Our target is the tellurite resistance protein TerB from Glycomycetaceae, or possibly one domain of it: MASNQLIRDLVRAIALGDGAKMKELNNQLPDADRNDYVIHVAAMFAGVAGHVFEQDQSATAVREFVDKMSFAYRNANPPFKPLAMEAICRGLLGEDHLLDEVSAVDQLDMEILAIRLIVDQYPAVSAQLESYLNDAEVLAAEWQSEE

We start from this 63-residue minibinder: MSLREELSEEFLERPPFVSDAGLDRFYRRFMRQLRKDFPDEAERNRAIKAIFSEGGSAFKILA

A model of the two together, with the target as the first chain:
């Protein structure tokens, strides 16, 4: 199964905001690989969010990031969910009990939107996108080995 | 009660950024929520497919 490369390409398309490529690759992704794709999205989010909060993991830093997302997605339909995003960021940063307040669908939606925004608005991440994709694969493989 | 009201200033002072164990807890809570929301494996696979399809919310926003 060549799913790792297809998953990597789809995660790259998300990061770059390439809607046509996202649609194409999502249609090609086999059903059997969808769980692995979810794992890779979470791993990619953890990596890029790690850059965002590297210097400041405070709730103030989280709220500033969520406000940045709220502005970027202010015209989104359906509307952006800032409280869900805040819970996800704080959950990543150690308050993992907050994730119980967020549906799995909302978490995946927010992670996808966050990956796109972080790559779009953080030049150090976009300049090293392939390195972040590599790190996401390593982390996803580690998580998958625990299944 | 909103998520903001549940977030206290005491949490602001903790050094929350994560060890390998913390990343593992993030992942496990996410996967647990996915299984809780979609207990049946076939339903879960369909929900995951729908999330990453044209019908998914983030896909609509980005596409």
């Amino acid at each position: 199964m060549a799913s790792n490369q297809l998953i990597r390409d789809l995660v790259r398309a998300i990061a770059l905001g390439d809607g046509a490529k996202m649609k194409e690759l999502n249609n090609q992704l086999p059903d059997a690989d969808r769980n692995d794709y979810v794992i890779h999205v979470a791993a990619m989010f953890a990596g890029v969010a790690g850059h965002v909060f590297e210097q400041d993991q405070s709730a103030t830093a989280v709220r500033e990031f969520v406000d940045k997302m709220s502005f970027a997605y202010r015209n989104a339909n359906p509307p952006f969910k800032p409280l869900a995003m805040e819970a996800i960021c704080r959950g990543l940063l150690g308050e993992d009990h907050l994730l119980d307040e967020v549906s799995a669908v909302d978490q995946l939606d927010m992670e996808i939107l966050a990956i796109r925004l972080i790559v779009d608005q953080y030049p150090a991440v976009s300049a090293q996108l392939e390195s972040y994709l590599n790190d996401a694969e390593v982390l996803a493989a580690e998580w998958q080995s625990e299944e | 009660m909103s998520l903001r009201e549940e977030l206290s200033e005491e949490f602001l002072e903790r050094p929350p950024f994560v060890s390998d164990a913390g990343l593992d807890r993030f992942y496990r809570r996410f996967m647990r929520q996915l299984r809780k929301d979609f207990p049946d494996e076939a339903e879960r696979n369909r929900a995951i497919k729908a999330i990453f399809s044209e019908g998914g919310s983030a896909f609509k926003i980005l596409a």

The site is mostly helical. The binder's second helix lies against target F45, L92, L99, V38 and A104, with the acidic D96, D100 and E146 nearby. Its third helix reaches target R34, L108, I112 and L113. Nobody has measured binding here, so every structure and outcome we discuss is a computed prediction.

Each candidate is compared with the parent, the best design up to that point, and mutated positions always belong to the binder.

## Candidate 1

We begin with Q to V at position 33 and I to M at position 48. The pair is predicted to be tolerated. V33 touches target S103 and A104 just as glutamine does, while M48 keeps target V38 and trades R34 for L108. A few contacts fade elsewhere, including a salt bridge from binder R32 to target D100. The parent stays.

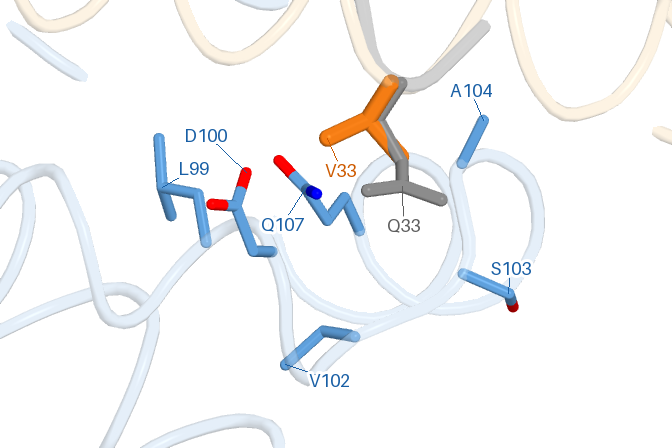
Q to V at position 33 beside target S103 and A104, with the old side chain in gray, the new one in orange and target residues in blue. In every panel, a dashed line is a polar contact in that particular model; the discussion ignores those that don't recur across predictions.

## Candidate 2

Next come P to Y at position 16, I to L at position 51 and S to R at position 53, which together are predicted to be damaging. L51 still rests on target V105 and L108, and the other two positions have no lasting contact before or after. The R32 bridge disappears, but it also does in candidate 1, so the contacts leave this unexplained. We keep the parent.

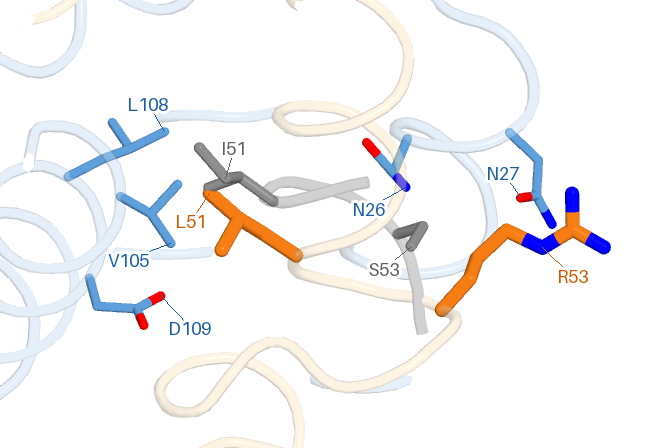
I to L at position 51 and S to R at position 53, with target N26, N27, V105 and L108.

## Candidate 3

Changing L to N at position 7 and F to D at position 26 is predicted to be severely damaging. The model cannot place this binder reliably. In the parent, L7 is off the interface, whereas F26 nestles against target F45, L92 and L99. Putting a charge among those hydrophobic side chains is the likely cause, and neither mutation is kept.

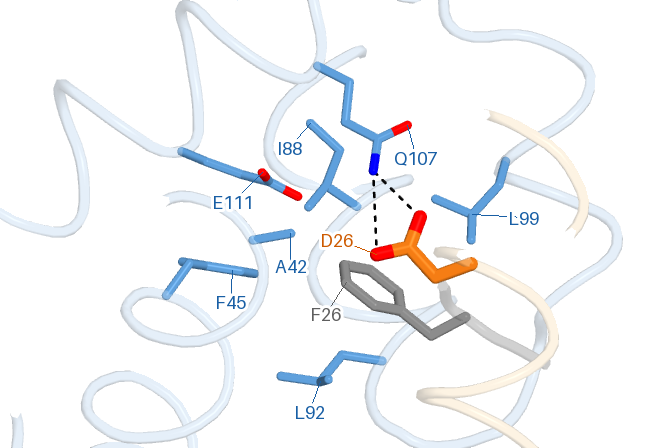
F to D at position 26, among target F45, L92 and L99.

## Candidate 4

Here we have L to V at position 23, R to D at position 25 and D to N at position 37. The set is predicted to be damaging. V23 packs against target W143, which leucine only grazes, and N37 keeps the hydrogen bond to target A104's backbone. Position 25, however, loses its salt bridge to target D96. An acid facing an acid plausibly accounts for the decline, and the parent stands.

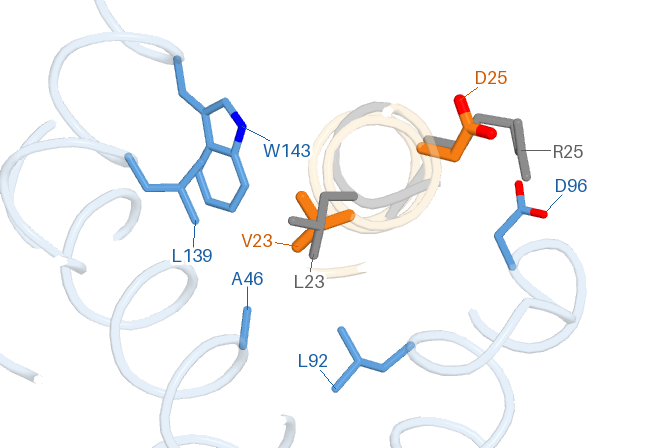
L to V at position 23 and R to D at position 25, near target W143 and D96.

## Candidate 5

Now take L to R at position 3 with E to K at position 13. This combination is predicted to be advantageous. R3 gains packing on target A141 and a backbone hydrogen bond with E142, and binder E6 and L7 settle onto target V138. K13 has no regular partner in this model. Both mutations add positive charge, which may suit this acidic part of the target, and they go forward in the new parent.

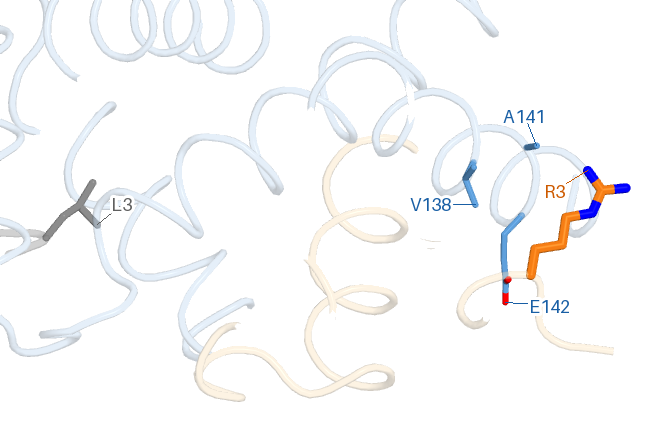
L to R at position 3 near target V138, A141 and E142, with the old binder overlaid on the new pose.

## Candidate 6

Three mutations follow: V to L at position 18, Y to R at position 27 and F to L at position 30. They are predicted to be damaging. Position 18 moves from target L93 to A46. R27 gains a salt bridge to target E146 but gives up I39 and the hydrogen bond to E147. L30 holds target V38 and Q107 while losing A42, L108 and E111. Removing two broad rings probably costs too much packing, and the parent remains.

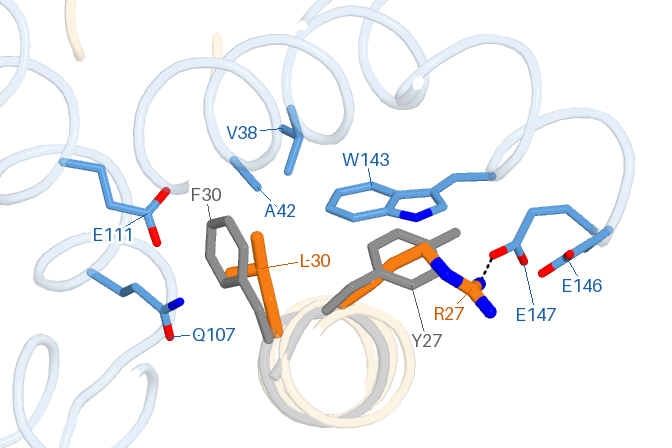
F to L at position 30 and Y to R at position 27, with target V38, A42, Q107, W143 and E146.

## Candidate 7

With L to R at position 7 and V to L at position 18, the change is predicted to be tolerated. Position 7 lets go of target D135 and V138, and position 18 slides from target L93 to L92. This suggests that the first helix's contacts matter little, and that L18 is not the problem in candidate 6. The parent is unchanged.

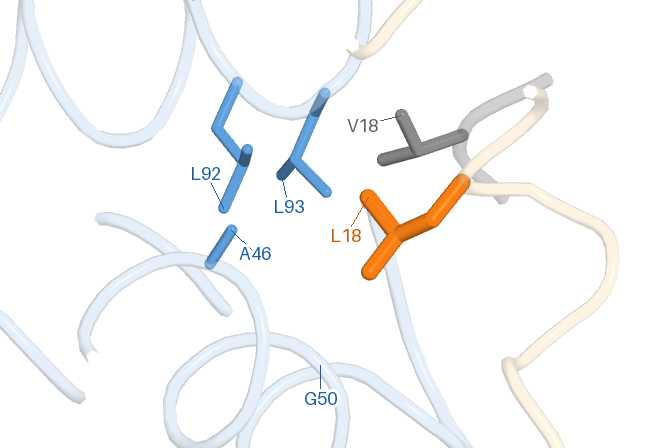
V to L at position 18, beside target L92 and L93.

## Candidate 8

R to I at position 4, V to S at position 18 and I to V at position 48 are jointly predicted to be tolerated. Position 4 loses its salt bridge to target E142 and position 18 leaves target L93, so both contacts seem dispensable. The smaller V48 still reaches target R34, Y37, V38 and L108. Nothing is carried forward.

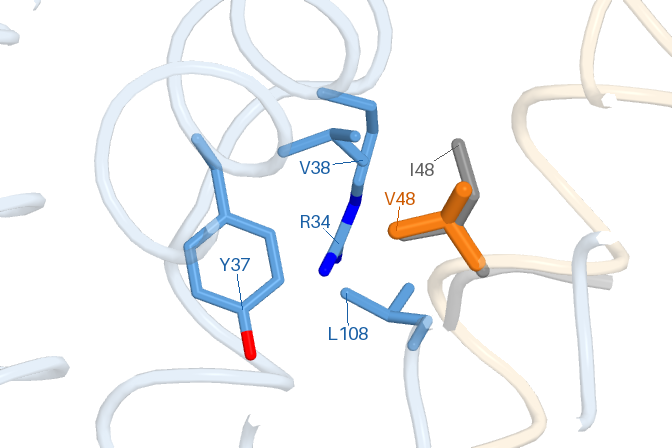
I to V at position 48, against target R34, Y37, V38 and L108.

## Candidate 9

Consider F to L at position 26, Q to V at position 33 and L to Y at position 62. The result is predicted to be highly damaging, with no trustworthy pose. Since V33 is tolerated in candidate 1, suspicion falls on the others. Leucine may underfill the space F26 occupies among target F45, I88, G91, L92 and L99, or tyrosine may crowd L62's place by target M22, L113 and R116. We stay with the parent.

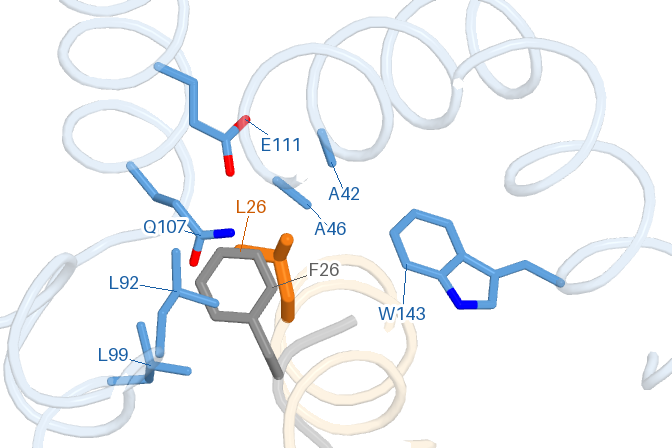
F to L at position 26, with target A42, L92 and L99.

## Candidate 10

This candidate combines L to R at position 7, S to N at position 53 and G to A at position 55. It is predicted to be advantageous. The pose shifts, and R7 again leaves target D135 and V138. Two previously idle positions engage: N53 packs on target K23 and hydrogen-bonds to N26 and N27, while A55's methyl meets target I112. Binder F52 also picks up target V41 and L108. As R7 brings no gain in candidate 7, the third helix is the likelier source. All three mutations enter the parent.

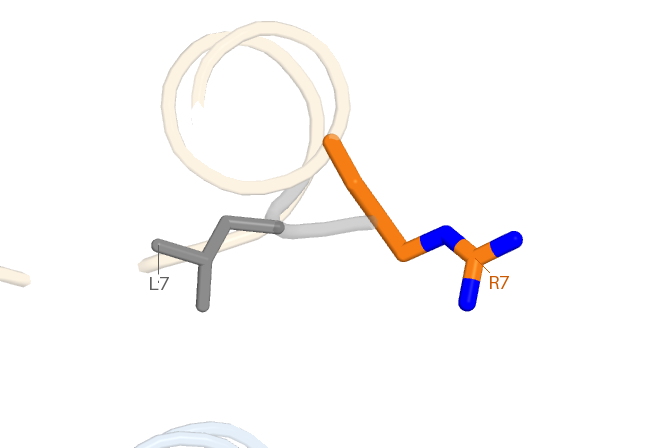
L to R at position 7, with the old binder overlaid on the new pose and no target residue near enough to draw.

## Candidate 11

We turn to M to V at position 31, L to M at position 34 and I to F at position 48, a trio predicted to be tolerated. V31 loses target V38 and only brushes I39, while M34 stays on target A104. The larger F48 adds target A104, V105 and L108 to R34 and V38. Gains and losses may cancel, and the parent holds.

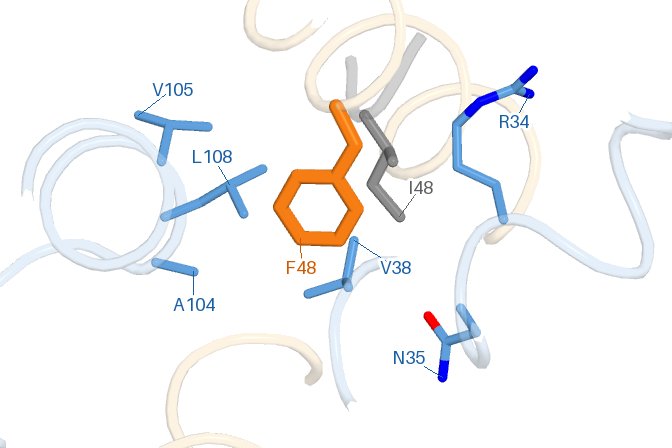
I to F at position 48, among target R34, V38, A104, V105 and L108.

## Candidate 12

The mutations are D to E at position 20, I to L at position 48 and I to A at position 61. Together they are predicted to be advantageous. Yet L48 keeps the same target partners, R34 and V38, and A61 likewise keeps N75 and A76. E20 even approaches the like charges of target E142 and E146. The contacts offer no clear reason, though all three new residues generally favor helices. This becomes the parent.

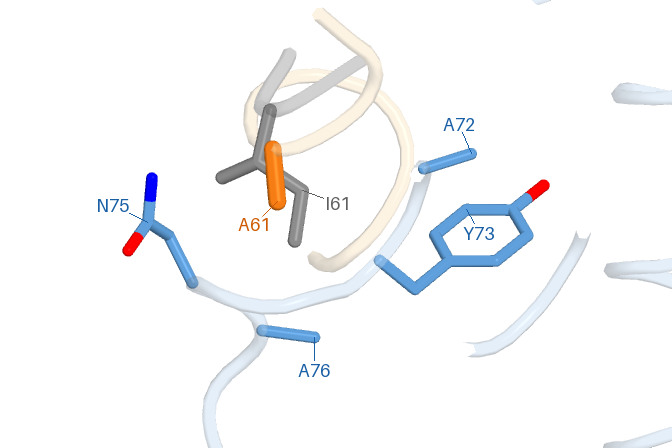
I to A at position 61, beside target N75 and A76.

## Candidate 13

Swapping F to Q at position 11, V to I at position 18 and L to H at position 34 is predicted to be tolerated. Position 11 loses only a glancing touch on target D135. Position 18 exchanges target L93 for L92, and position 34 exchanges target A104 for V38. These small contacts appear interchangeable, and we retain the parent.

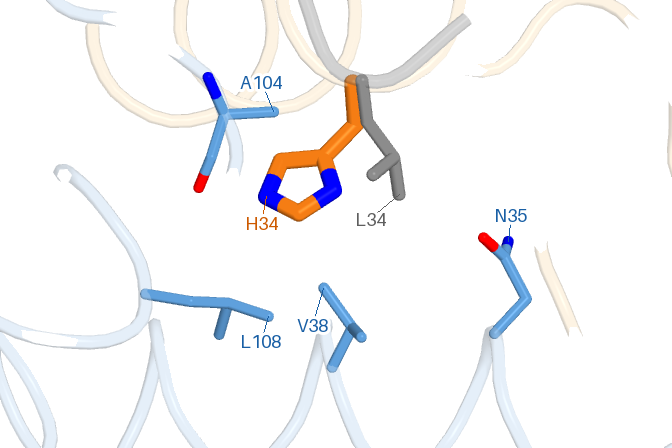
L to H at position 34, near target V38 and A104.

## Candidate 14

Here it is F to Y at position 11, F to Y at position 17 and R to T at position 32. These are predicted to be tolerated. Y11 makes no stable contact. Y17 preserves the ring's packing on target G50, F53, E54, Q57 and L93, adding a hydrogen bond to G50's backbone. T32 drops the salt bridge to target D100, which again looks optional. The parent carries on.

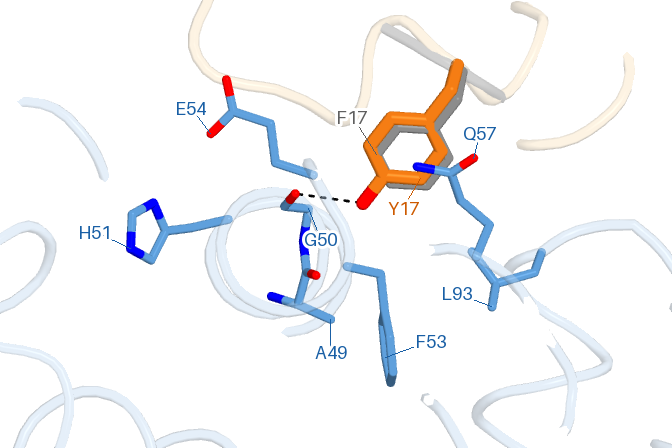
F to Y at position 17, against target G50, F53, E54, Q57 and L93.

## Candidate 15

Now come F to M at position 26, R to F at position 29 and E to I at position 54. The effect is predicted to be strongly damaging. M26 retains target F45 and L92 but misses L99. F29 cannot form arginine's salt bridges to target D96 and D100, and I54 trades a bridge to target K23 for packing on P78. Any of these losses could contribute, and none of the mutations is adopted.

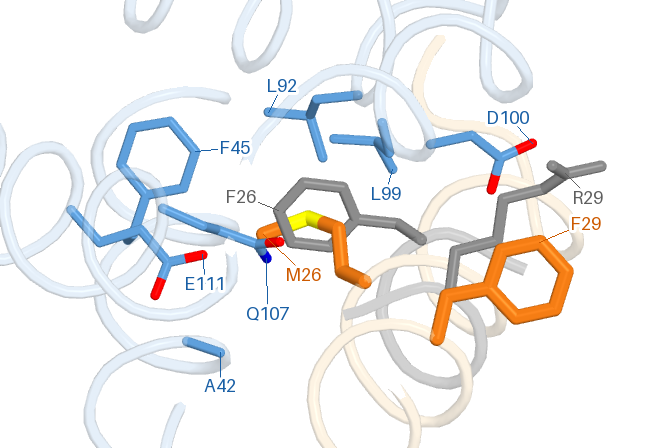
F to M at position 26 and R to F at position 29, with target F45, L92, L99 and D100.

## Candidate 16

R to V at position 4 and K to R at position 13 are predicted to be tolerated. Position 4 is now off the interface either way. In this parent, K13 hydrogen-bonds with target Q128 and D135 and packs on Y132, while R13 touches only V138. Those particular contacts therefore seem unnecessary, with the positive charge preserved. The parent stays.

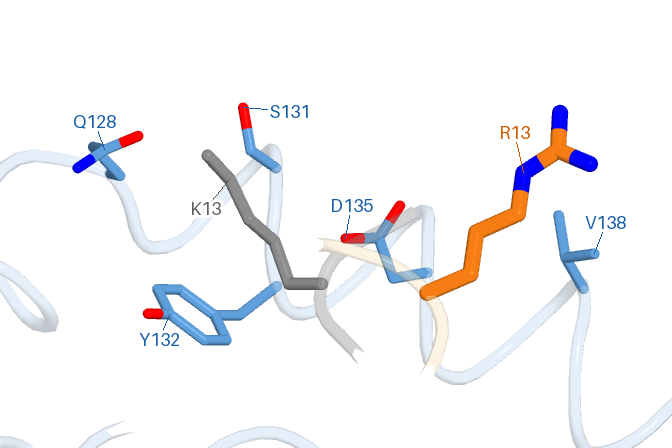
K to R at position 13, near target Q128, Y132, D135 and V138.

## Candidate 17

Take R to G at position 14, F to Y at position 26 and I to L at position 51. This set is predicted to be tolerated. G14 loses a salt bridge to target E142, and L51 remains on target V105 and L108. Y26 keeps target F45, L92 and L99, adds I88 and G91, and hydrogen-bonds to Q107 and E111. Unlike D, L or M, tyrosine preserves the ring, which may be what this pocket needs. We keep the parent.

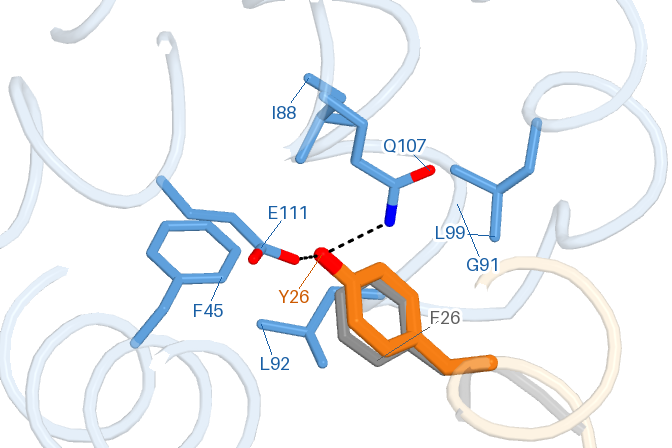
F to Y at position 26, with target F45, L92, L99, Q107 and E111.

## Candidate 18

Pairing F to H at position 30 with F to Y at position 59 is predicted to be damaging. H30 gains a hydrogen bond to target E111 but loses V38, A42 and A104. Y59 keeps most of its neighbors, including target M22, I112 and L113, but loses I14. More polar rings probably suit these hydrophobic surfaces less well, though we cannot separate the two effects. The parent stands.

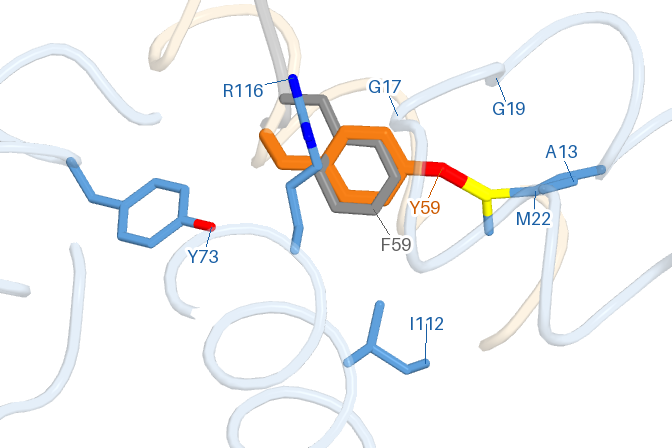
F to Y at position 59, among target G17, M22, I112 and R116.

## What this target asks of a binder

The best design is candidate 12, which carries the mutations of candidates 5 and 10 as well and is predicted to be greatly advantageous over the start: MSRREERSEEFLKRPPFVSEAGLDRFYRRFMRQLRKDFPDEAERNRALKAIFNEAGSAFKALA

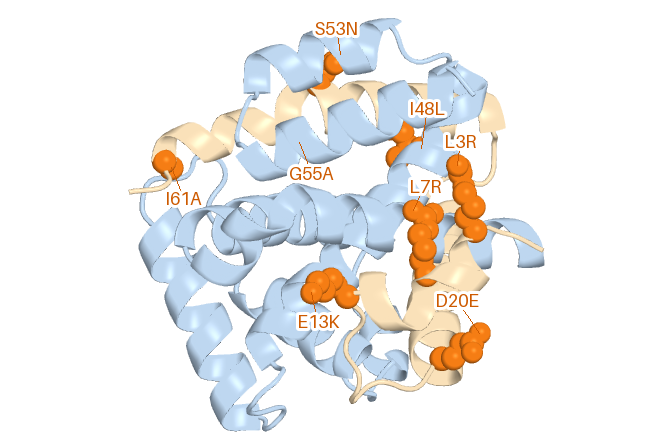
The whole final complex, with the target in pale blue, the binder in pale orange and side chains that differ from the start as orange spheres.

Because mutations always arrive in groups, these lessons are inferences. The predictions favor an aromatic core on the binder's second helix: F or Y at position 26 against target F45, L92 and L99, F at 30 across target V38, A42 and L108, and Y at 27 by target W143. Alongside it, they favor arginines at 25 and 29 facing target D96 and D100.

On the third helix, binder F52 and F59 supply broad hydrophobic packing around target I112. The favored design adds an amide at 53 for target N26 and N27, and a small alanine at 55. In the loop, position 17 accepts F or Y. Position 48 takes a range of hydrophobic side chains, and positions 4, 18 and 32 are forgiving.

The predictions argue against removing the ring at 26, shrinking or polarizing position 30, or giving up the positive charges opposite target D96. An added hydrogen bond or salt bridge does not appear to make up for lost packing in that core.